# Designing a minibinder for a Spo0A homolog

The target is the stage 0 sporulation protein A homolog from Enterocloster bolteae.

Target sequence: METRILIVSKDSYLRNQLYQILYTASYDCYLASTRLAASVICKMFTPDVIMIDIILPFRDIAELLKMVPADCSCNVIAIKPNLFPQPLIDYDIKYNLSQPLDYSSTMNLFSTLPNQP

Starting binder: QLSDKKEEKLIELLANLMMFLIENPGALKSKSIRKTLKKFAKKHGFPADAAISFIEKYKEAAKKGKKEIDKKEIYKAAKKLIKKADKKLKKLAQ

Predicted structure:
């Protein structure tokens, strides 16, 4: 059974870049350009990993986090912009990936995730 | 009769499902995903098969024209599908 990854971002370039990296690594990737589409998918099945672009409005991110099961069966990753060093911890998300993305750093993060199928 | 608020929520739900399926072109090839979609649609009372048909036609047209996803067009299609289903339910309830 393949690891299911949901990527939530309004940025089509970011979504396609992540999709290509994760597809090359044989992950089963799904894309959502809106919080509402992502919410529908989470109601249908719980992905193993949700990657959330944190430039989404805080309210949208908070709503997505409410849909993650409390039993920790789903890992959440924040995708952070590569901006100036303002240290902002806006969310209670354990894992993050900073842009610009590359294959090596992305795979290194995924290797550290708990409860991989 | 569906209230306007319940109808709007169903339209929004269906529109977002349709956007997901358009954004993930391989999803409908999975029998597991198709089975889940049909169960989910039955639970919420919207027309899964008609929505899938629209999505397949929409993707074909967008592929030929290299058209970006028009969220307003998807919402309008979802609205039409829900209103057709609601009319049928009203007739059966009489």
């Amino acid at each position: 059974m393949e690891t299911r990854i949901l990527i939530v971002s309004k940025d089509s370039y970011l979504r396609n870049q992540l999709y290509q990296i994760l597809y090359t690594a044989s992950y089963d990737c799904y894309l959502a350009s809106t919080r509402l589409a992502a919410s529908v998918i989470c109601k249908m099945f719980t992905p193993d990993v949700i990657m959330i672009d944190i430039i989404l409005p805080f309210r949208d991110i908070a709503e997505l986090l409410k849909m993650v099961p409390a039993d920790c069966s789903c890992n959440v990753i924040a995708i952070k912009p590569n901006l100036f060093p303002q240290p902002l911890i806006d969310y209670d998300i354990k894992y993050n990936l900073s842009q610009p993305l590359d294959y090596s750093s992305t795979m290194n993060l995924f290797s550290t995730l708990p409860n991989q199928p | 009769q569906l209230s306007d608020k319940k109808e709007e929520k169903l339209i929004e739900l269906l529109a977002n499902l349709m956007m997901f399926l358009i954004e993930n072109p391989g999803a409908l090839k999975s029998k597991s995903i198709r089975k889940t979609l049909k169960k989910f649609a039955k639970k919420h009372g919207f027309p899964a098969d008609a929505a899938i048909s629209f999505i397949e036609k929409y993707k074909e047209a967008a592929k030929k024209g290299k058209k970006e996803i028009d969220k307003k067009e998807i919402y309008k299609a979802a609205k039409k599908l829900i209103k057709k289903a609601d009319k049928k339910l009203k007739k059966l309830a009489q």

Every structure and binding effect here is computed rather than measured.

## Helix 2 and the tip of helix 1

The first mutant is p.Leu37Tyr/p.Phe40Glu, and per the model, binding moves downward from the starting design. In that design, binder Leu37 rests against target Met44, while binder Phe40 covers target Val40, Lys43 and Met44. The mutant has no reliable pose, but putting a charge and a larger, more polar ring against this mostly greasy patch is a plausible cause. The start remains the incumbent.

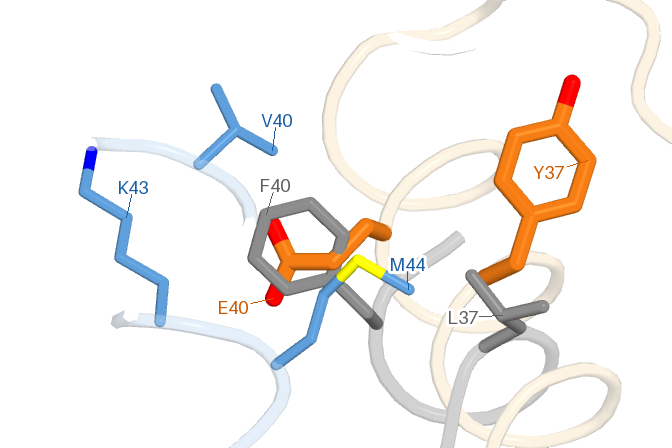
The p.Leu37Tyr/p.Phe40Glu changes beside target Val40, Lys43 and Met44, with old side chains gray, new ones orange and target residues blue. Each close-up shows one of several predicted models, with close polar atoms joined by dashes; the text counts only contacts that most of the models share.

According to the prediction, p.Phe20Tyr/p.Glu23Ser makes the binder worse at holding the target. In the incumbent's helix 1, Phe20 lies against target Tyr30 and Ile41, and Glu23 hydrogen-bonds to target Ser33, backbone included. The model cannot place the mutant with confidence. Tyrosine may bury a hydroxyl, or serine may fall short of Ser33. Neither change is kept.

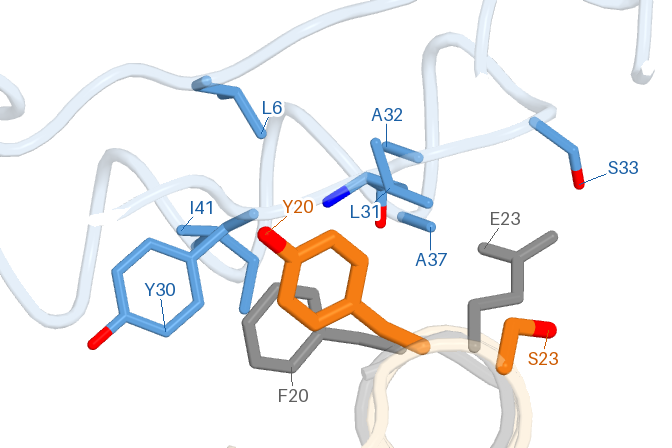
The p.Phe20Tyr/p.Glu23Ser mutant laid onto the earlier pose, near target Tyr30, Ser33 and Ile41.

On its own, p.Glu23Asp increases the binder's predicted affinity. Aspartate preserves the hydrogen bonds to target Ser33 and adds packing against target Leu31. Being one carbon shorter, it probably offers the same carboxylate with less flexibility to give up on binding. This mutant becomes the incumbent.

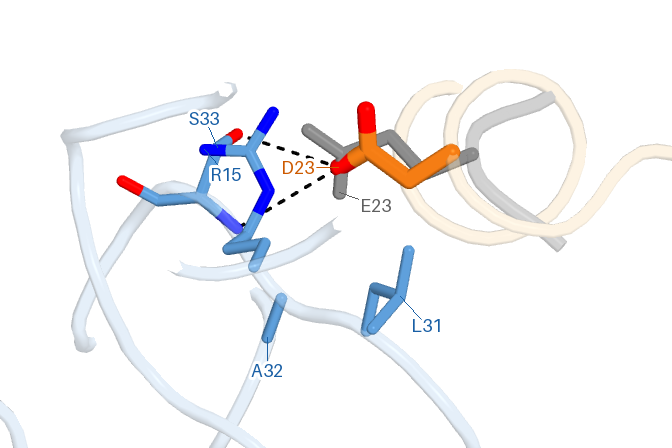
The p.Glu23Asp change beside target Arg15, Leu31, Ala32 and Ser33.

## The body of helix 1 and position 37

If p.Glu12Arg/p.Leu13Val is introduced, binding is expected to weaken. In the incumbent, binder Glu12 only grazes target Leu36, and binder Leu13 leans on target Val40. No trustworthy pose emerges for the mutant. Valine has less reach and suits a helix less well than leucine, but the charge reversal could equally be responsible. Both are dropped.

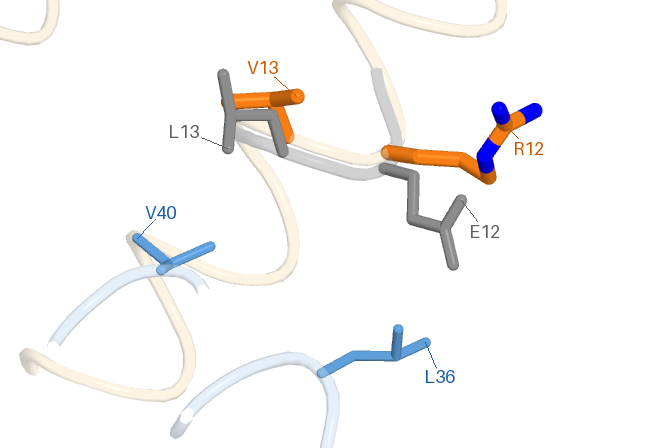
The p.Glu12Arg/p.Leu13Val changes near target Leu36 and Val40.

Let's talk about p.Phe20Glu/p.Leu37Met. It badly hurts predicted binding. The incumbent's Phe20 nestles among target Tyr30, Ile41 and Met44, with its Leu37 also touching Met44. The mutant's placement is uncertain, but burying a carboxylate among those side chains would be costly, making Glu20 the likelier culprit. The incumbent stands.

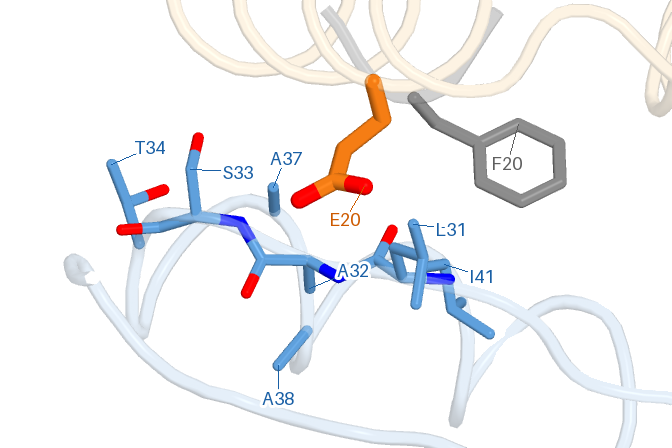
The p.Phe20Glu change laid onto the earlier pose, near target Leu31, Ala37 and Ile41.

With p.Asn16Arg/p.Leu37Val, modelled binding falls far below the incumbent's. Binder Asn16 sits against target Leu36, Ala37 and Val40, on the face of a helix. Arginine may be too long for that space, while valine may pull back from target Met44. Without a dependable pose, both ideas remain guesses, and the pair is discarded.

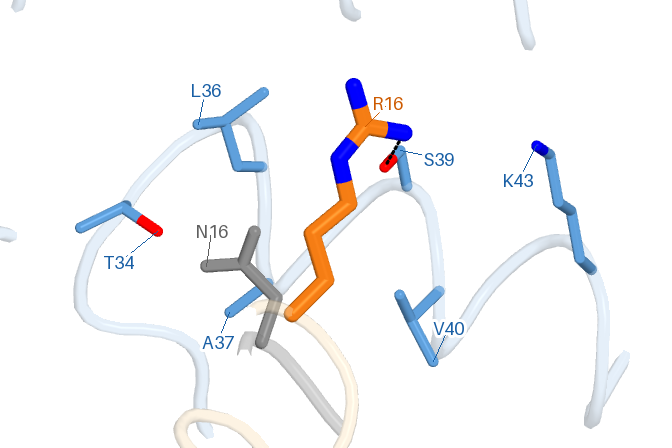
The p.Asn16Arg change beside target Leu36, Ala37 and Val40.

The prediction has p.Asn16Tyr/p.Leu37Phe making the binder much worse at holding the target. The same positions now carry aromatic rings, and again the model settles on no convincing arrangement. Extra bulk against target Ala37 and Met44 might prop the two proteins apart. The incumbent is unchanged.

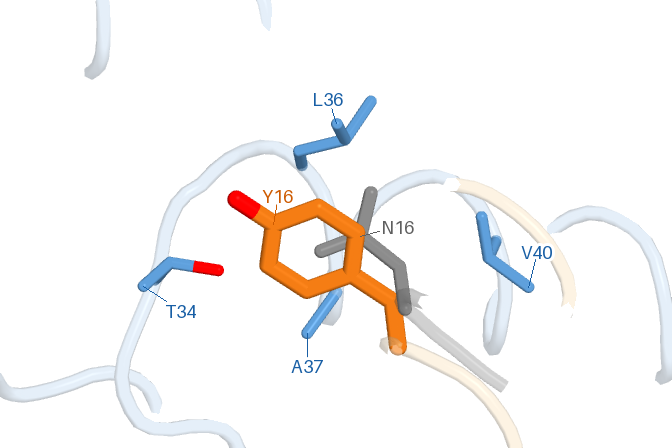
The p.Asn16Tyr change beside target Thr34, Leu36, Ala37 and Val40.

Within the binder, p.Asn16Gly/p.Leu17Ile greatly increases predicted affinity. Gly16 merely brushes the target residues that asparagine pressed on, and Ile17 keeps target Val40 but lets go of Met44. Nearby, binder Met19 gains target Thr34 and Leu36, and binder Phe20 trades target Met44 for Phe45. Binder Asp23 and Asn24 lose packing on target Leu31 and Tyr30, respectively.

Glycine usually destabilizes a helix, but here removing a side chain may let helix 1 settle into a better fit. That would agree with the arginine and tyrosine results, although Ile17 could share the credit. Both changes enter the incumbent.

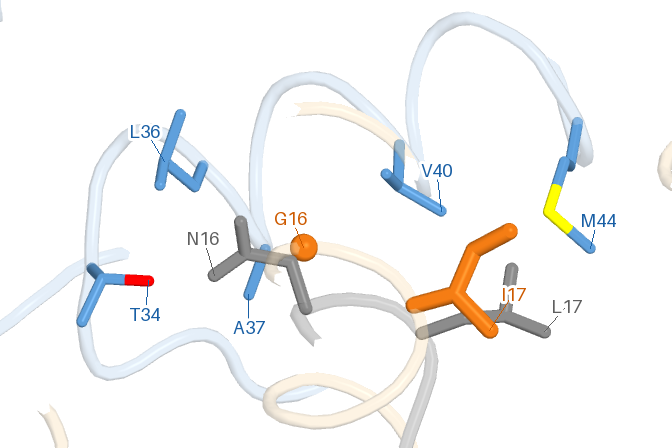
The p.Asn16Gly/p.Leu17Ile changes facing target Leu36, Ala37, Val40 and Met44.

Introduce p.Glu12Val/p.Leu37Lys, and binding is predicted to weaken sharply. Binder Val12 touches target Leu36, as glutamate now does in the incumbent, but Lys37 loses leucine's hold on target Met44. Binder Tyr75 also leaves target Leu36, and new packing by binder Phe20 and Asn24 evidently does not compensate. Losing the hydrophobic partner for Met44 seems the likelier problem. The pair is set aside.

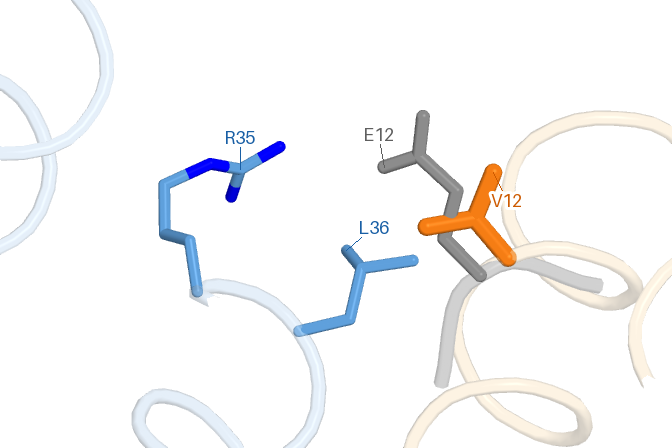
The p.Glu12Val change beside target Arg35 and Leu36.

## The outer surface and the patch around target Phe45

Next comes p.Lys90Ala, which leaves predicted binding about the same. Neither lysine nor alanine at this spot in binder helix 4 makes lasting contact with the target, so the interface has little to gain or lose. The incumbent keeps Lys90.

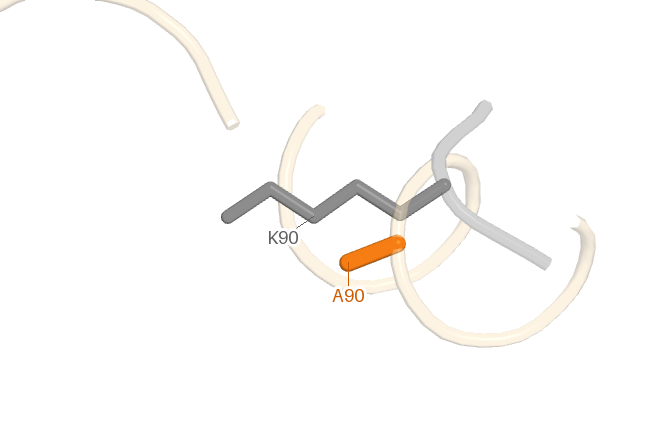
The p.Lys90Ala change, with no target residue close enough to draw.

Per the model, p.Ile33Trp/p.Thr36Gln moves binding downward. In helix 2, Trp33 retains isoleucine's contact with target Phe45 and adds Met44, while Gln36 keeps Phe45 but loses threonine's contact with Met44. Binder Phe20 also comes away from Phe45. The large indole may gain its packing at its neighbors' expense, though glutamine could contribute. Neither is carried forward.

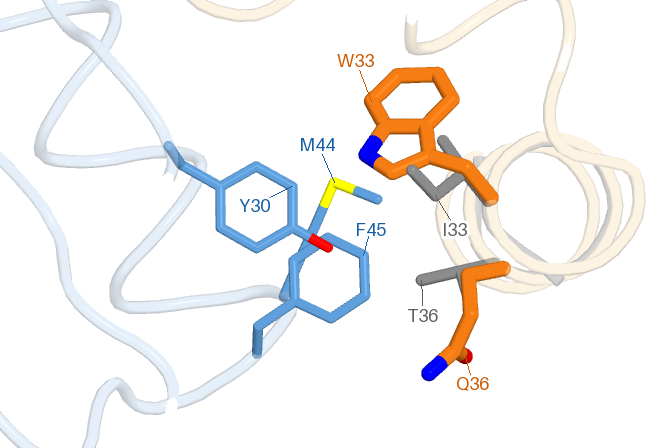
The p.Ile33Trp/p.Thr36Gln changes beside target Tyr30, Met44 and Phe45.

According to the prediction, p.Lys67Ile/p.Glu68Lys gives the binder a better hold on the target. Both positions lie in a binder loop and make no sustained target contact before or after, so the contacts do not explain the gain. The pair joins the incumbent.

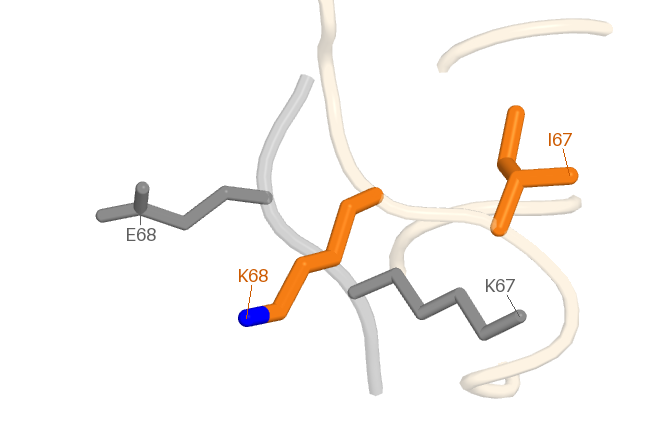
The p.Lys67Ile/p.Glu68Lys changes with the old binder laid onto the new pose and no target residue near enough to draw.

Within the binder, p.Leu13Lys/p.Ile33Lys raises computed affinity. Binder Lys33 keeps isoleucine's contact with target Phe45, adds target Tyr30 and forms a salt bridge with target Asp28. Lysine suits such a spot because its carbon chain can lie along aromatic rings while its tip reaches an acid. Binder Phe20 also regains target Met44.

Binder Lys13 looks less comfortable, placing a positive charge near target Lys43, where leucine had been packing. Lys33 therefore probably drives the gain, though it is not tested alone. Both are kept.

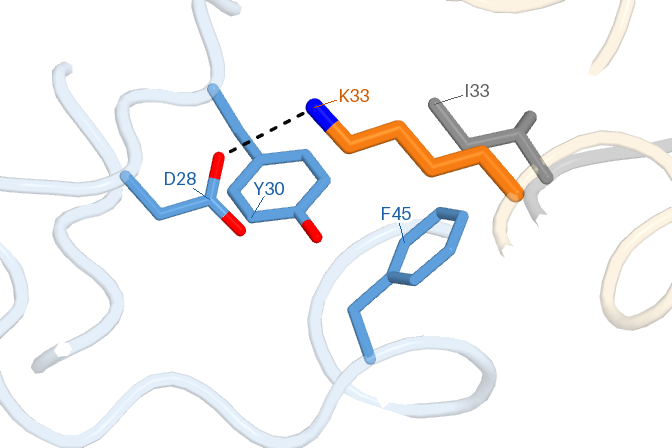
The p.Ile33Lys change beside target Asp28, Tyr30 and Phe45.

## Helix 1 again, and helix 3

If p.Ala15Arg/p.Asp23Glu is introduced, binding is expected to weaken greatly. Binder Arg15 packs against target Leu36, which alanine only skims. Glu23 keeps the hydrogen bonds to target Ser33 but loses the contact with target Leu31 that aspartate has by now recovered. Binder Phe20 gains target Tyr30, yet binder Met19 and Lys71 both lose target Thr34, and Met19 loses Leu36 too. Arginine may displace Met19, and the earlier single change already favors aspartate at 23. The incumbent stays.

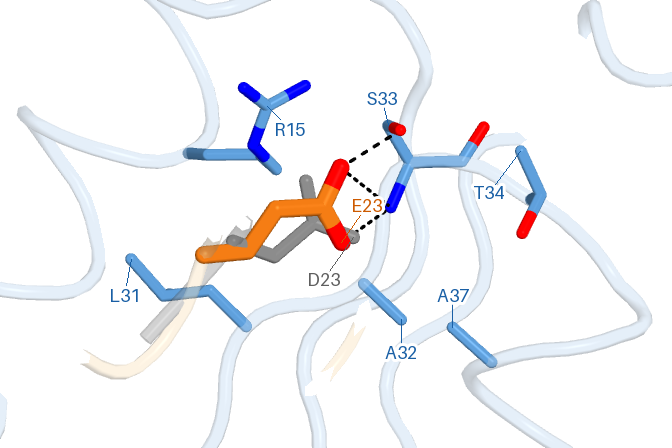
The p.Asp23Glu change beside target Leu31, Ala32, Ser33 and Thr34.

Now consider p.Glu56Lys. It makes no real difference to predicted binding. This position in binder helix 3 has no stable target contact with either side chain, which probably explains why even a charge reversal passes unnoticed. Glu56 is retained.

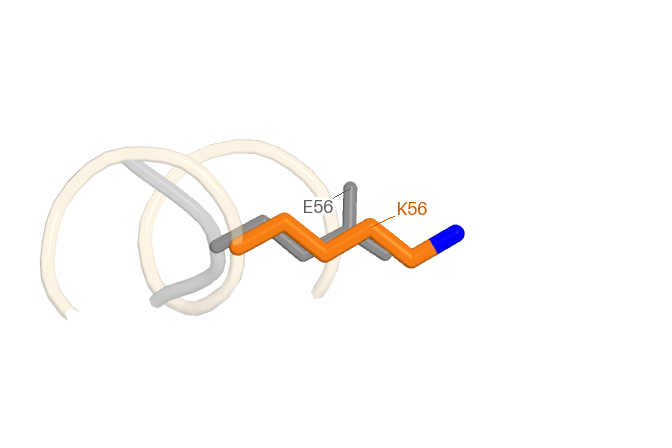
The p.Glu56Lys change, with no target residue within drawing range.

With p.Phe20Trp/p.Asp23Arg, modelled binding drops steeply. The incumbent's Phe20 fits against target Ile41, Met44 and Phe45, while its Asp23 lies along target Leu31 to Ser33 and hydrogen-bonds to the serine. The mutant has no credible pose. Tryptophan may overfill the site, and arginine cannot accept hydrogen bonds as a carboxylate does. Both changes are rejected.

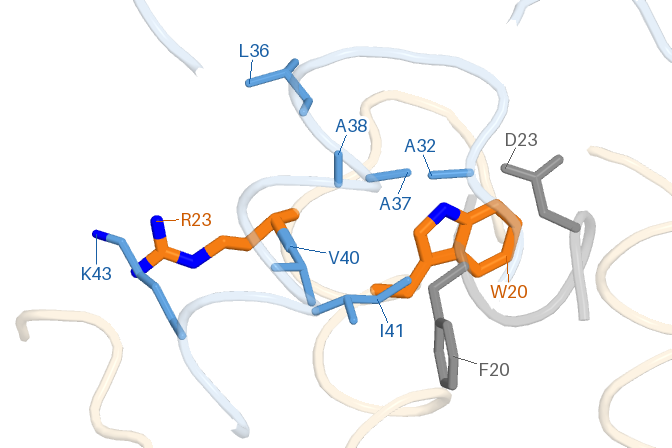
The p.Phe20Trp/p.Asp23Arg changes near target Ala32, Ala37, Val40 and Ile41.

## The whole interface

The best design carries p.Leu13Lys/p.Asn16Gly/p.Leu17Ile/p.Glu23Asp/p.Ile33Lys/p.Lys67Ile/p.Glu68Lys. It is predicted to bind far better than the start, with a confidently modelled interface.

Final binder: QLSDKKEEKLIEKLAGIMMFLIDNPGALKSKSKRKTLKKFAKKHGFPADAAISFIEKYKEAAKKGKIKIDKKEIYKAAKKLIKKADKKLKKLAQ

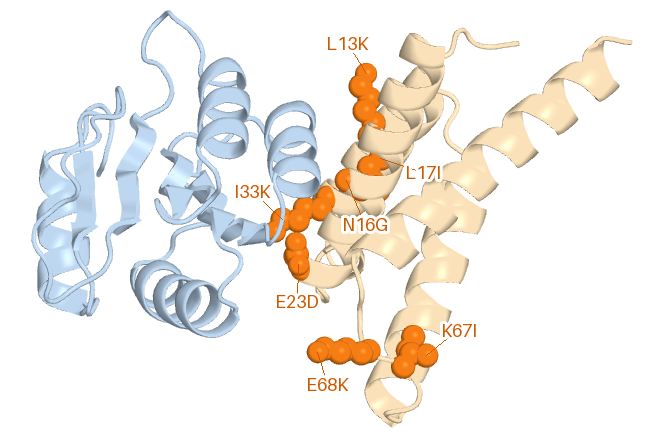
The final complex, with the target pale blue, the binder pale orange and side chains that differ from the start as orange spheres.

The predictions favor hydrophobic cover for target Val40, Ile41, Met44 and Phe45, supplied by binder Ile17, Phe20, Leu37 and Phe40, with help from Thr36. Phenylalanine at 20 and leucine at 37 look worth keeping: every mutant replacing either fares worse, though each carries a second change. Binder position 16 appears to need minimal bulk, with glycine favored alongside Ile17. Next door, binder Met19 and Lys71 meet target Thr34, while binder Glu12, Met19 and Tyr75 meet target Leu36.

At the polar edges, the model prefers a short acid at binder position 23 for target Ser33, the only gain traced to a single change. Binder Asn24 hydrogen-bonds to the backbone of target Leu31, and a lysine at binder position 33 pairs with target Asp28 while lying along target Tyr30 and Phe45. Binder Lys13 and the loop changes belong to favored pairs, but the contacts offer no reason to copy them.

The predictions argue against charges at binder positions 20, 37 and 40, large side chains at 16, and bigger rings at 20 or 37. They also discourage bulk at 15 or 33 that gains a contact while its neighbors lose theirs.